# Designing a minibinder against an Acetobacteraceae aldehyde dehydrogenase family protein

Target, an aldehyde dehydrogenase family protein from Acetobacteraceae: MTASVTHAGTAPSTHPTAHNQENGMTPRTPLDHLREKLWLKMLPDIIEVPTGPGGSPVITKPVAQATVDDVAFAAEALFRQSVALHRKADALRQIHDLARRAGAVGAVNATAAAARMVDVAE

Starting binder: DLEYFKRMREKLRKLREELRKYPDFRADYSFVSSLVRFISDAIRKIEKGRRKGSPRALEDADRELRVLQHFAGFFEDMYLGTREALREYRRRRR

Every structure and outcome here is predicted by computation, and none has been measured.

## Ala27Gly + Val67Ile + His70Phe

Q: Binder Ala27, in helix 2, rests against target Asp69 and Phe73, while Val67 and His70, in helix 3, meet target His86. How do these swaps compare with the parent, the best design so far?

A: The variant ranks worse. Gly27 hydrogen-bonds to Asp69 through its backbone but loses Phe73. Both other replacements keep His86, and Ile67 adds target Arg87. Glycine may loosen the helix, though no swap is isolated.

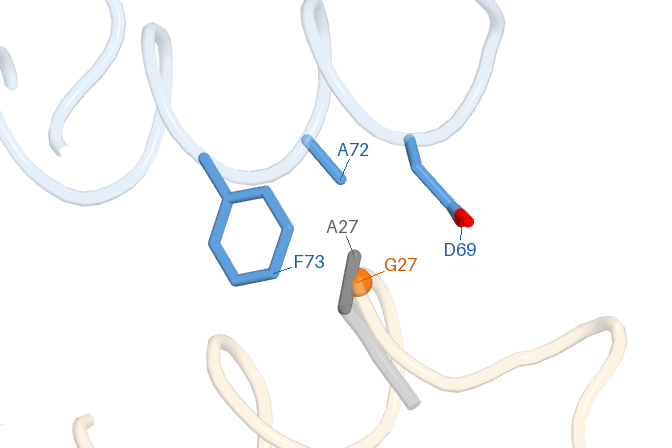
Ala27Gly near target Asp69 and Phe73, with the old side chain gray, the new orange and target residues blue. The close-ups each come from a single predicted structure, whose polar contacts are dashed; a bond that most other predictions lack is treated as absent in the text.

## Arg26Tyr + Leu35Lys

Q: In binder helix 2, Arg26 forms a salt bridge with target Asp69, and Leu35 touches target Phe79. What follows from replacing both?

A: The predicted effect is strongly negative, and no reliable binding mode emerges. Putting lysine's charge against a nonpolar ring is a plausible cause.

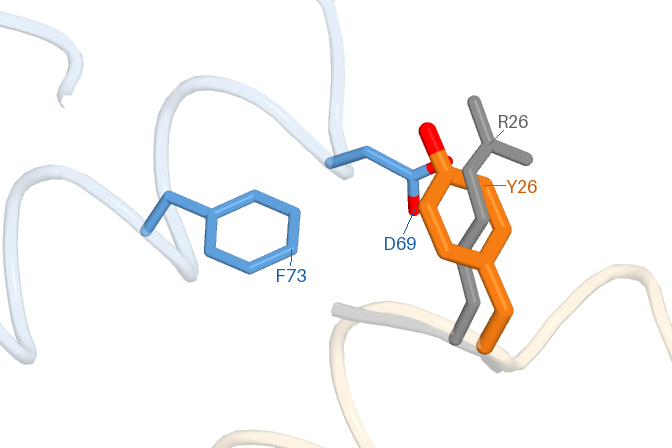
Arg26Tyr near target Asp69 and Phe73.

## Arg37Asn

Q: Binder Arg37, in helix 2, sits near target Arg80, also positive. Does removing its charge matter?

A: The swap is predicted to be neutral. Asn37 makes no lasting contact, so the repulsion may have been mild.

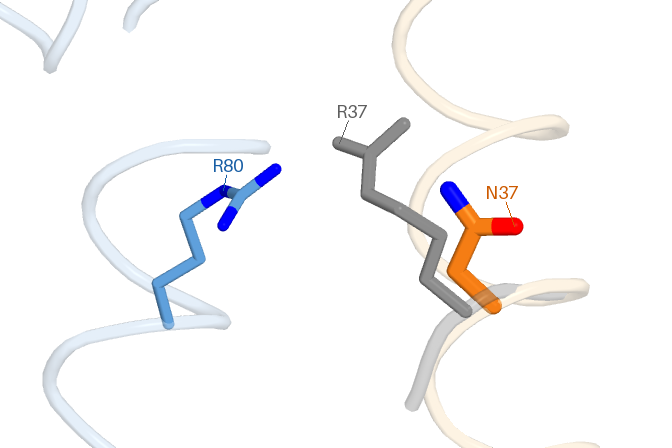
Arg37Asn beside target Arg80.

## Ser30Ala + Lys45Glu + Phe71Met

Q: In binder helix 2, Ser30 hydrogen-bonds to target Glu76 and Lys45 lies near target Arg87. Phe71, in helix 3, covers target Phe79, Ser82 and Val83. How do three swaps fare?

A: They underperform in silico. Met71 keeps those partners, but Ala30 loses the hydrogen bond, Glu45 finds no partner, and binder Phe31 slips from Phe79 toward target Ala72. Either lost interaction could contribute.

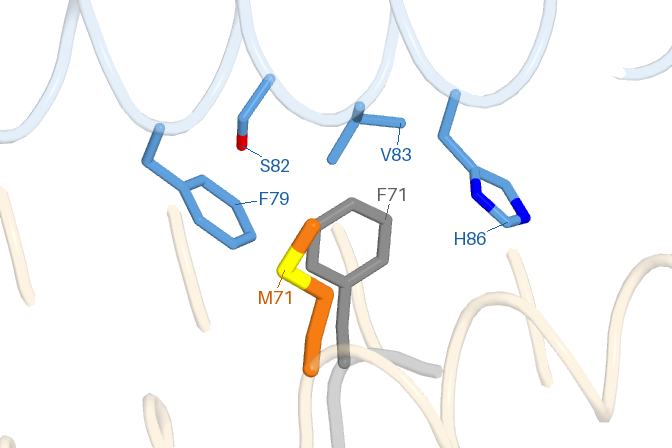
Phe71Met near target Phe79, Ser82 and Val83.

## Ser34Ala

Q: Binder Ser34, in helix 2, hydrogen-bonds to target Glu76 and Arg80. What is its hydroxyl worth?

A: Apparently little, since the variant ranks about level. Ala34 still touches Glu76, and a new salt bridge from binder Arg56 to target Glu122 may offset the loss.

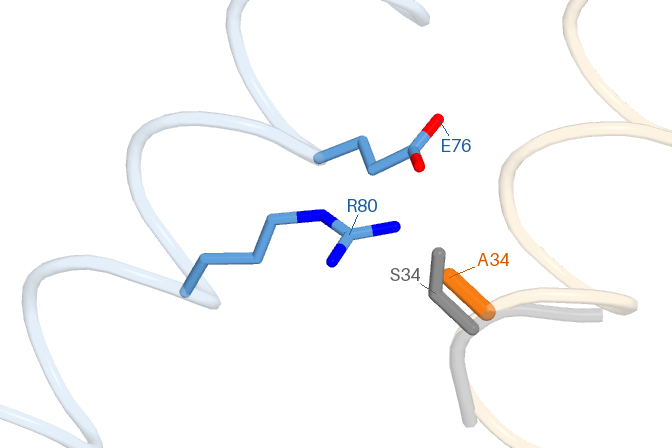
Ser34Ala beside target Glu76 and Arg80.

## Arg26Tyr + Phe31Leu + Arg63Thr

Q: Binder Arg26 pairs with target Asp69, and Phe31, in helix 2, spans target Ala75, Glu76 and Phe79. Arg63, in helix 3, bridges to target Asp90 and hydrogen-bonds to Gln94. What happens when all three change?

A: The combination is expected to reduce affinity. Tyr26 hydrogen-bonds to Asp69 and reaches target Phe73, but Leu31 keeps only Glu76, and Thr63 merely grazes its partners. The shorter side chains probably give up too much.

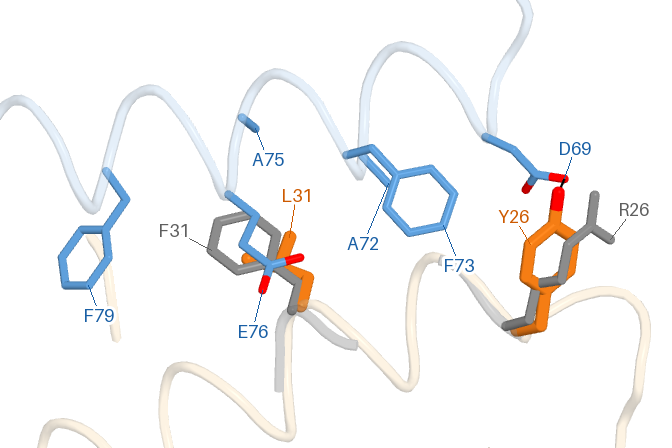
Phe31Leu and Arg26Tyr near target Asp69, Phe73, Glu76 and Phe79.

## Ala27Tyr + Phe71Tyr

Q: Binder Ala27 touches target Asp69 and Phe73, and binder Phe71 meets target Phe79, Ser82 and Val83. What do two tyrosines do?

A: The variant ranks far worse and cannot be placed reliably. Tyrosine may be too bulky for alanine's spot, but no contacts are available to confirm it.

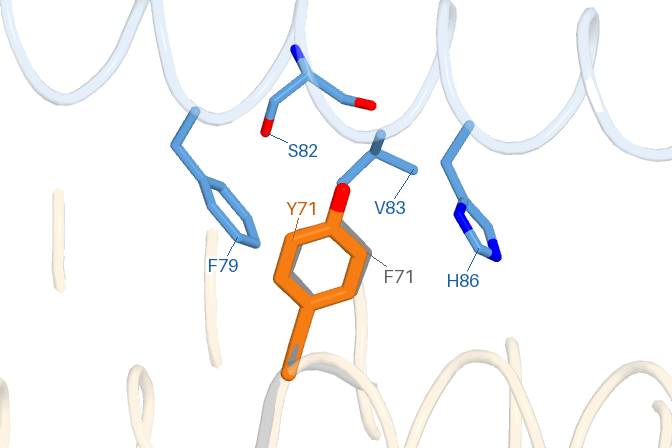
Phe71Tyr near target Phe79, Ser82 and Val83, with the variant overlaid on the parent's pose.

## Phe31Arg + Lys45Asp + Phe71Tyr

Q: Binder Phe31 and Phe71 both contact target Phe79, while binder Lys45 lies near target Arg87. How does this set compare?

A: It is predicted to be highly deleterious, leaving the binder's position uncertain. Arg31 is a suspect, since it brings charge to a largely nonpolar patch.

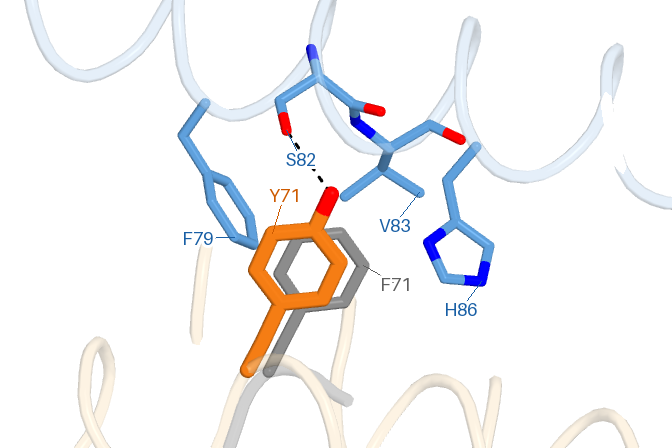
Phe71Tyr near target Phe79, Ser82 and Val83.

## Arg56Glu + Glu64Val + Phe71Tyr

Q: Along binder helix 3, Arg56 touches target Glu122, Glu64 forms a salt bridge with target Arg87, and Phe71 meets target Phe79, Ser82 and Val83. What is the net effect?

A: The predicted effect is negative. Tyr71 keeps its neighbors and adds hydrogen bonds to Ser82 and the backbone of Ser82 and Val83. Glu56 and Val64 both lose touch with the target, which may outweigh that gain.

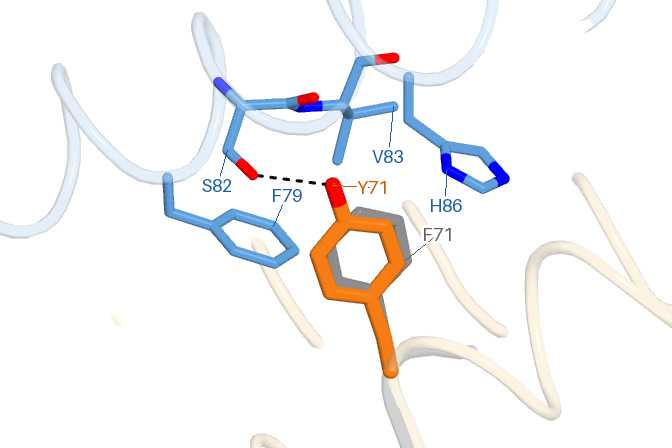
Phe71Tyr near target Ser82 and Val83, with the parent overlaid on the new pose.

## Phe71Met + Phe74Tyr

Q: Binder Phe71 and Phe74, in helix 3, share target Phe79. What if both change?

A: The pair underperforms badly in silico, with no dependable placement. Met71 held its contacts earlier, so suspicion falls on Tyr74's hydroxyl or on disturbing both rings together.

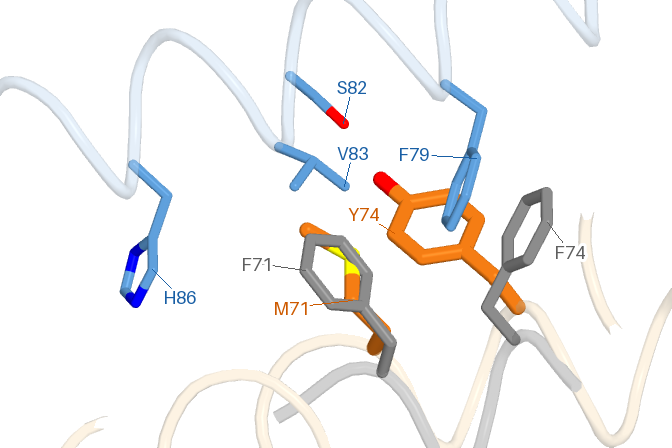
Phe71Met and Phe74Tyr near target Phe79 and Val83.

## Asp24Asn + Phe31Arg

Q: Binder Asp24, in a loop, brushes target Asp69, and binder Phe31 lies across target Ala75, Glu76 and Phe79. How do these swaps rank?

A: Far worse, and the complex is too uncertain to read. Both variants carrying Arg31 behave this way, suggesting that this site disfavors charge.

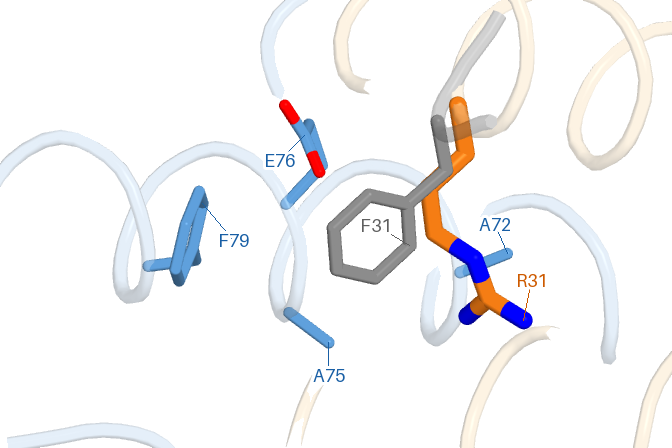
Phe31Arg near target Ala75, Glu76 and Phe79.

## Arg37Lys

Q: Binder Arg37 lies near target Arg80. Does a different positive side chain change anything?

A: The predicted effect is negligible. Like asparagine, Lys37 has no stable partner, so this position seems peripheral.

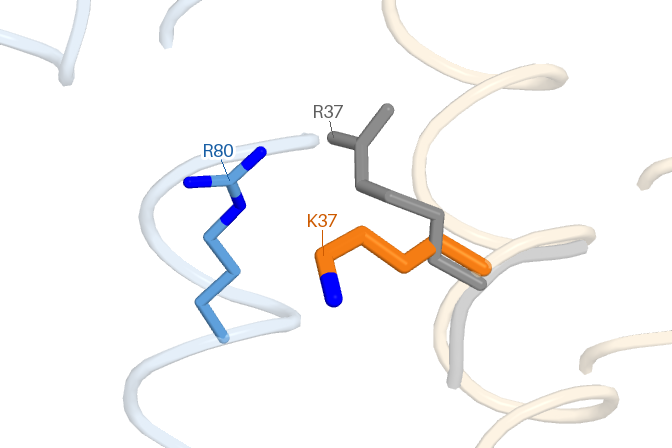
Arg37Lys beside target Arg80.

## Ser34Asp + His70Ala + Phe75Tyr

Q: Binder Ser34 hydrogen-bonds to target Glu76 and Arg80. In binder helix 3, His70 touches target His86 and Phe75 touches target Phe79. Where do these swaps lead?

A: The variant ranks worse, and the binder shifts. Asp34 gains a salt bridge to Arg80 but sits near negative Glu76. Ala70 scarcely reaches His86, while Tyr75 keeps Phe79. Repulsion and lost packing could both contribute.

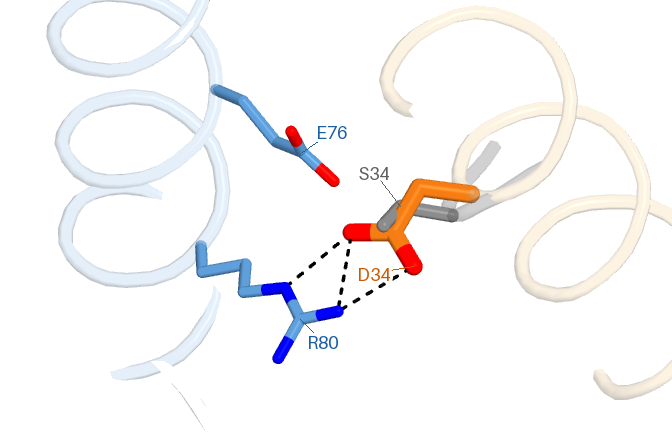
Ser34Asp beside target Glu76 and Arg80.

## Arg26Ile + Arg37Ala

Q: Binder Arg26 pairs with target Asp69, and binder Arg37 lies near target Arg80. What happens without either charge?

A: The change is predicted to be neutral. Ile26 only skims Asp69, and Ala37 has no regular contact. Since other swaps at 37 made no difference, the salt bridge looks dispensable.

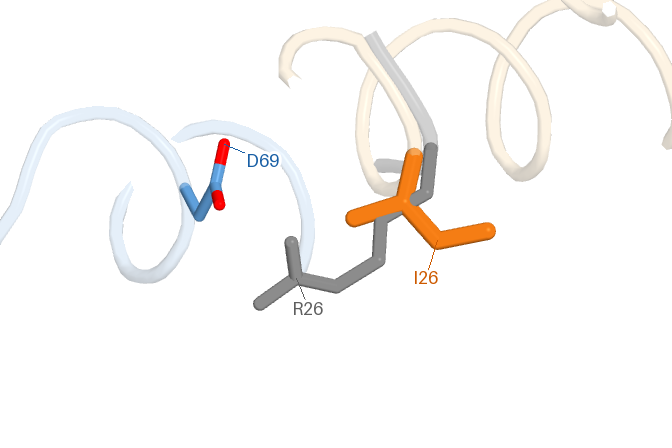
Arg26Ile beside target Asp69.

## Val67Leu

Q: Binder Val67, in helix 3, rests against target His86. What does a longer side chain do?

A: It is expected to enhance affinity, and this variant becomes the parent. Leu67 keeps His86, and binder Arg26 gains target Phe73. Leucine may fit more snugly, and it suits a helix better than valine or the isoleucine tried earlier, which both branch near the backbone.

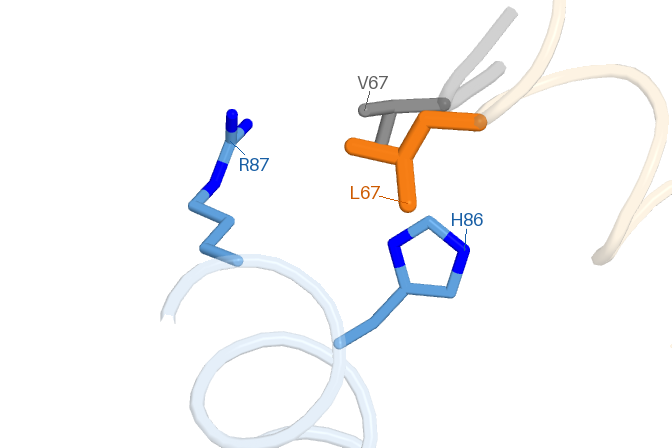
Val67Leu near target His86 and Arg87.

## Glu64Phe + Phe74Met

Q: Binder Glu64 forms a salt bridge with target Arg87, and binder Phe74 touches target Phe79. How do two nonpolar replacements fare?

A: They underperform the Leu67 parent in silico. Phe64 leans on Arg87 and Met74 keeps Phe79, while binder Arg63 loses its packing against target Asp90. As with Val64, the missing salt bridge is a possible cost.

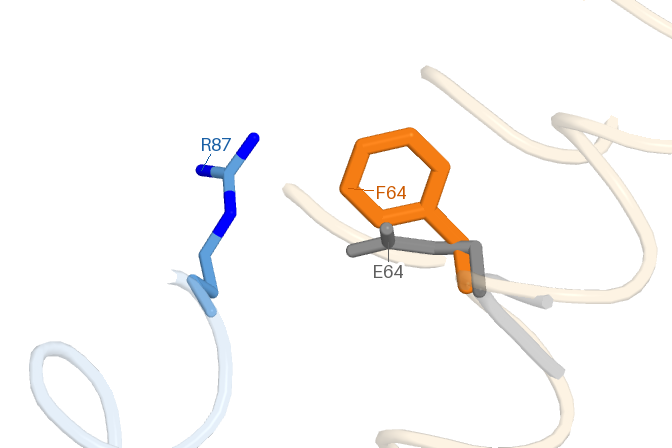
Glu64Phe beside target Arg87.

## Phe38Met

Q: Binder Phe38, in helix 2, contacts target Phe79 and Val83. Does the ring matter?

A: The variant ranks about the same, so the parent stays. Met38 keeps both contacts, suggesting that a nonaromatic hydrophobic side chain suffices.

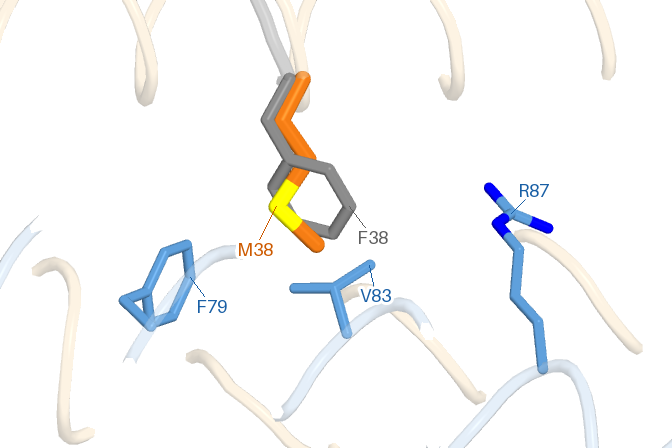
Phe38Met near target Phe79 and Val83.

## Ala42Val + Phe71Tyr

Q: Binder Ala42, in helix 2, has no lasting target contact, while binder Phe71 covers target Phe79, Ser82 and Val83. What does this pairing do?

A: It is predicted to be beneficial, and both swaps are carried forward. Val42 lightly touches target Arg87. Tyr71 preserves the ring's packing and again hydrogen-bonds to Ser82 and the backbone of Ser82 and Val83. Those bonds may explain the gain, with companion swaps behind the earlier Tyr71 setbacks, but tyrosine is never tested alone.

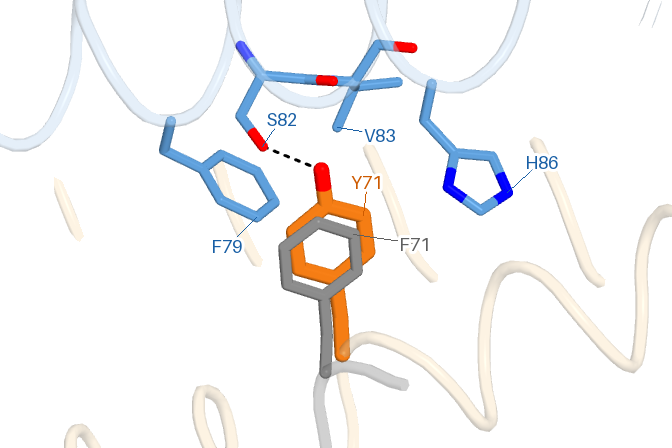
Phe71Tyr near target Phe79, Ser82 and Val83.

## Leu35Val + Phe38Val + Glu59Arg

Q: Binder Leu35 and Phe38 touch target Phe79, and Phe38 also reaches target Val83. Binder Glu59, in helix 3, has no stable partner. What comes of changing all three?

A: The variant outperforms the parent in silico, and all three swaps stay. Both valines keep Phe79, though Val38 loses Val83. Arg59 hydrogen-bonds to the backbone of target Ala121, a new anchor that may help, although the credit cannot be divided.

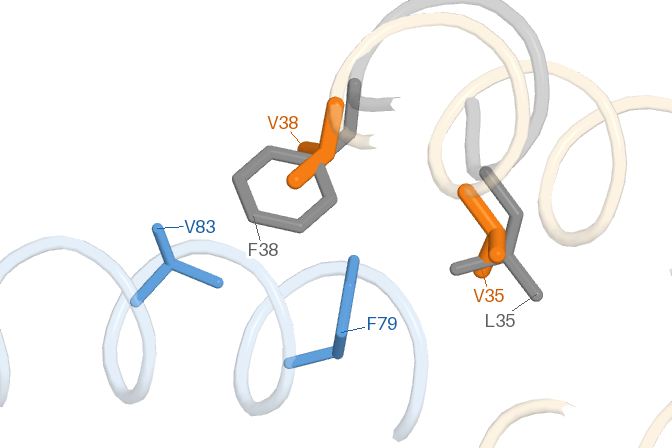
Phe38Val and Leu35Val near target Phe79 and Val83.

## What this target wants

The best design carries Leu35Val + Phe38Val + Ala42Val + Glu59Arg + Val67Leu + Phe71Tyr. It ranks far better than the start, and its interface is predicted with confidence.

Final binder: DLEYFKRMREKLRKLREELRKYPDFRADYSFVSSVVRVISDVIRKIEKGRRKGSPRALRDADRELRLLQHYAGFFEDMYLGTREALREYRRRRR

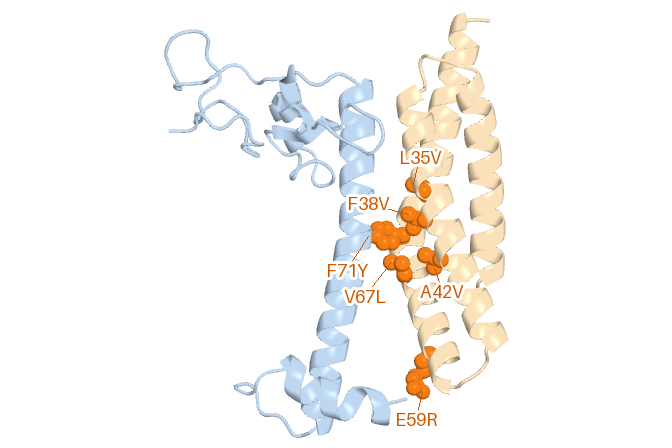
The final complex, with the target pale blue, the binder pale orange and side chains that differ from the start as orange spheres.

The predictions favor a hydrophobic cluster around target Phe79, with aromatic rings at binder positions 31, 71, 74 and 75. Positions 35 and 38 can be as small as valine. Tyrosine at 71 adds hydrogen bonds around target Ser82, and leucine at 67, the only gain traced to a single swap, joins binder His70 against target His86.

Beyond that cluster, the favored design matches polar partners: binder Glu64 with target Arg87, binder Arg63 with target Asp90 and Gln94, binder Ser30 with target Glu76, and binder Arg59 with the target's Ala121 backbone. Binder position 37 is permissive, and the Arg26 salt bridge and Ser34 hydroxyl appear optional.

On evidence from combined swaps, the predictions disfavor charge at binder positions 31 and 35, glycine or a bulky ring in place of Ala27, and loss of the salt bridges at 63 and 64.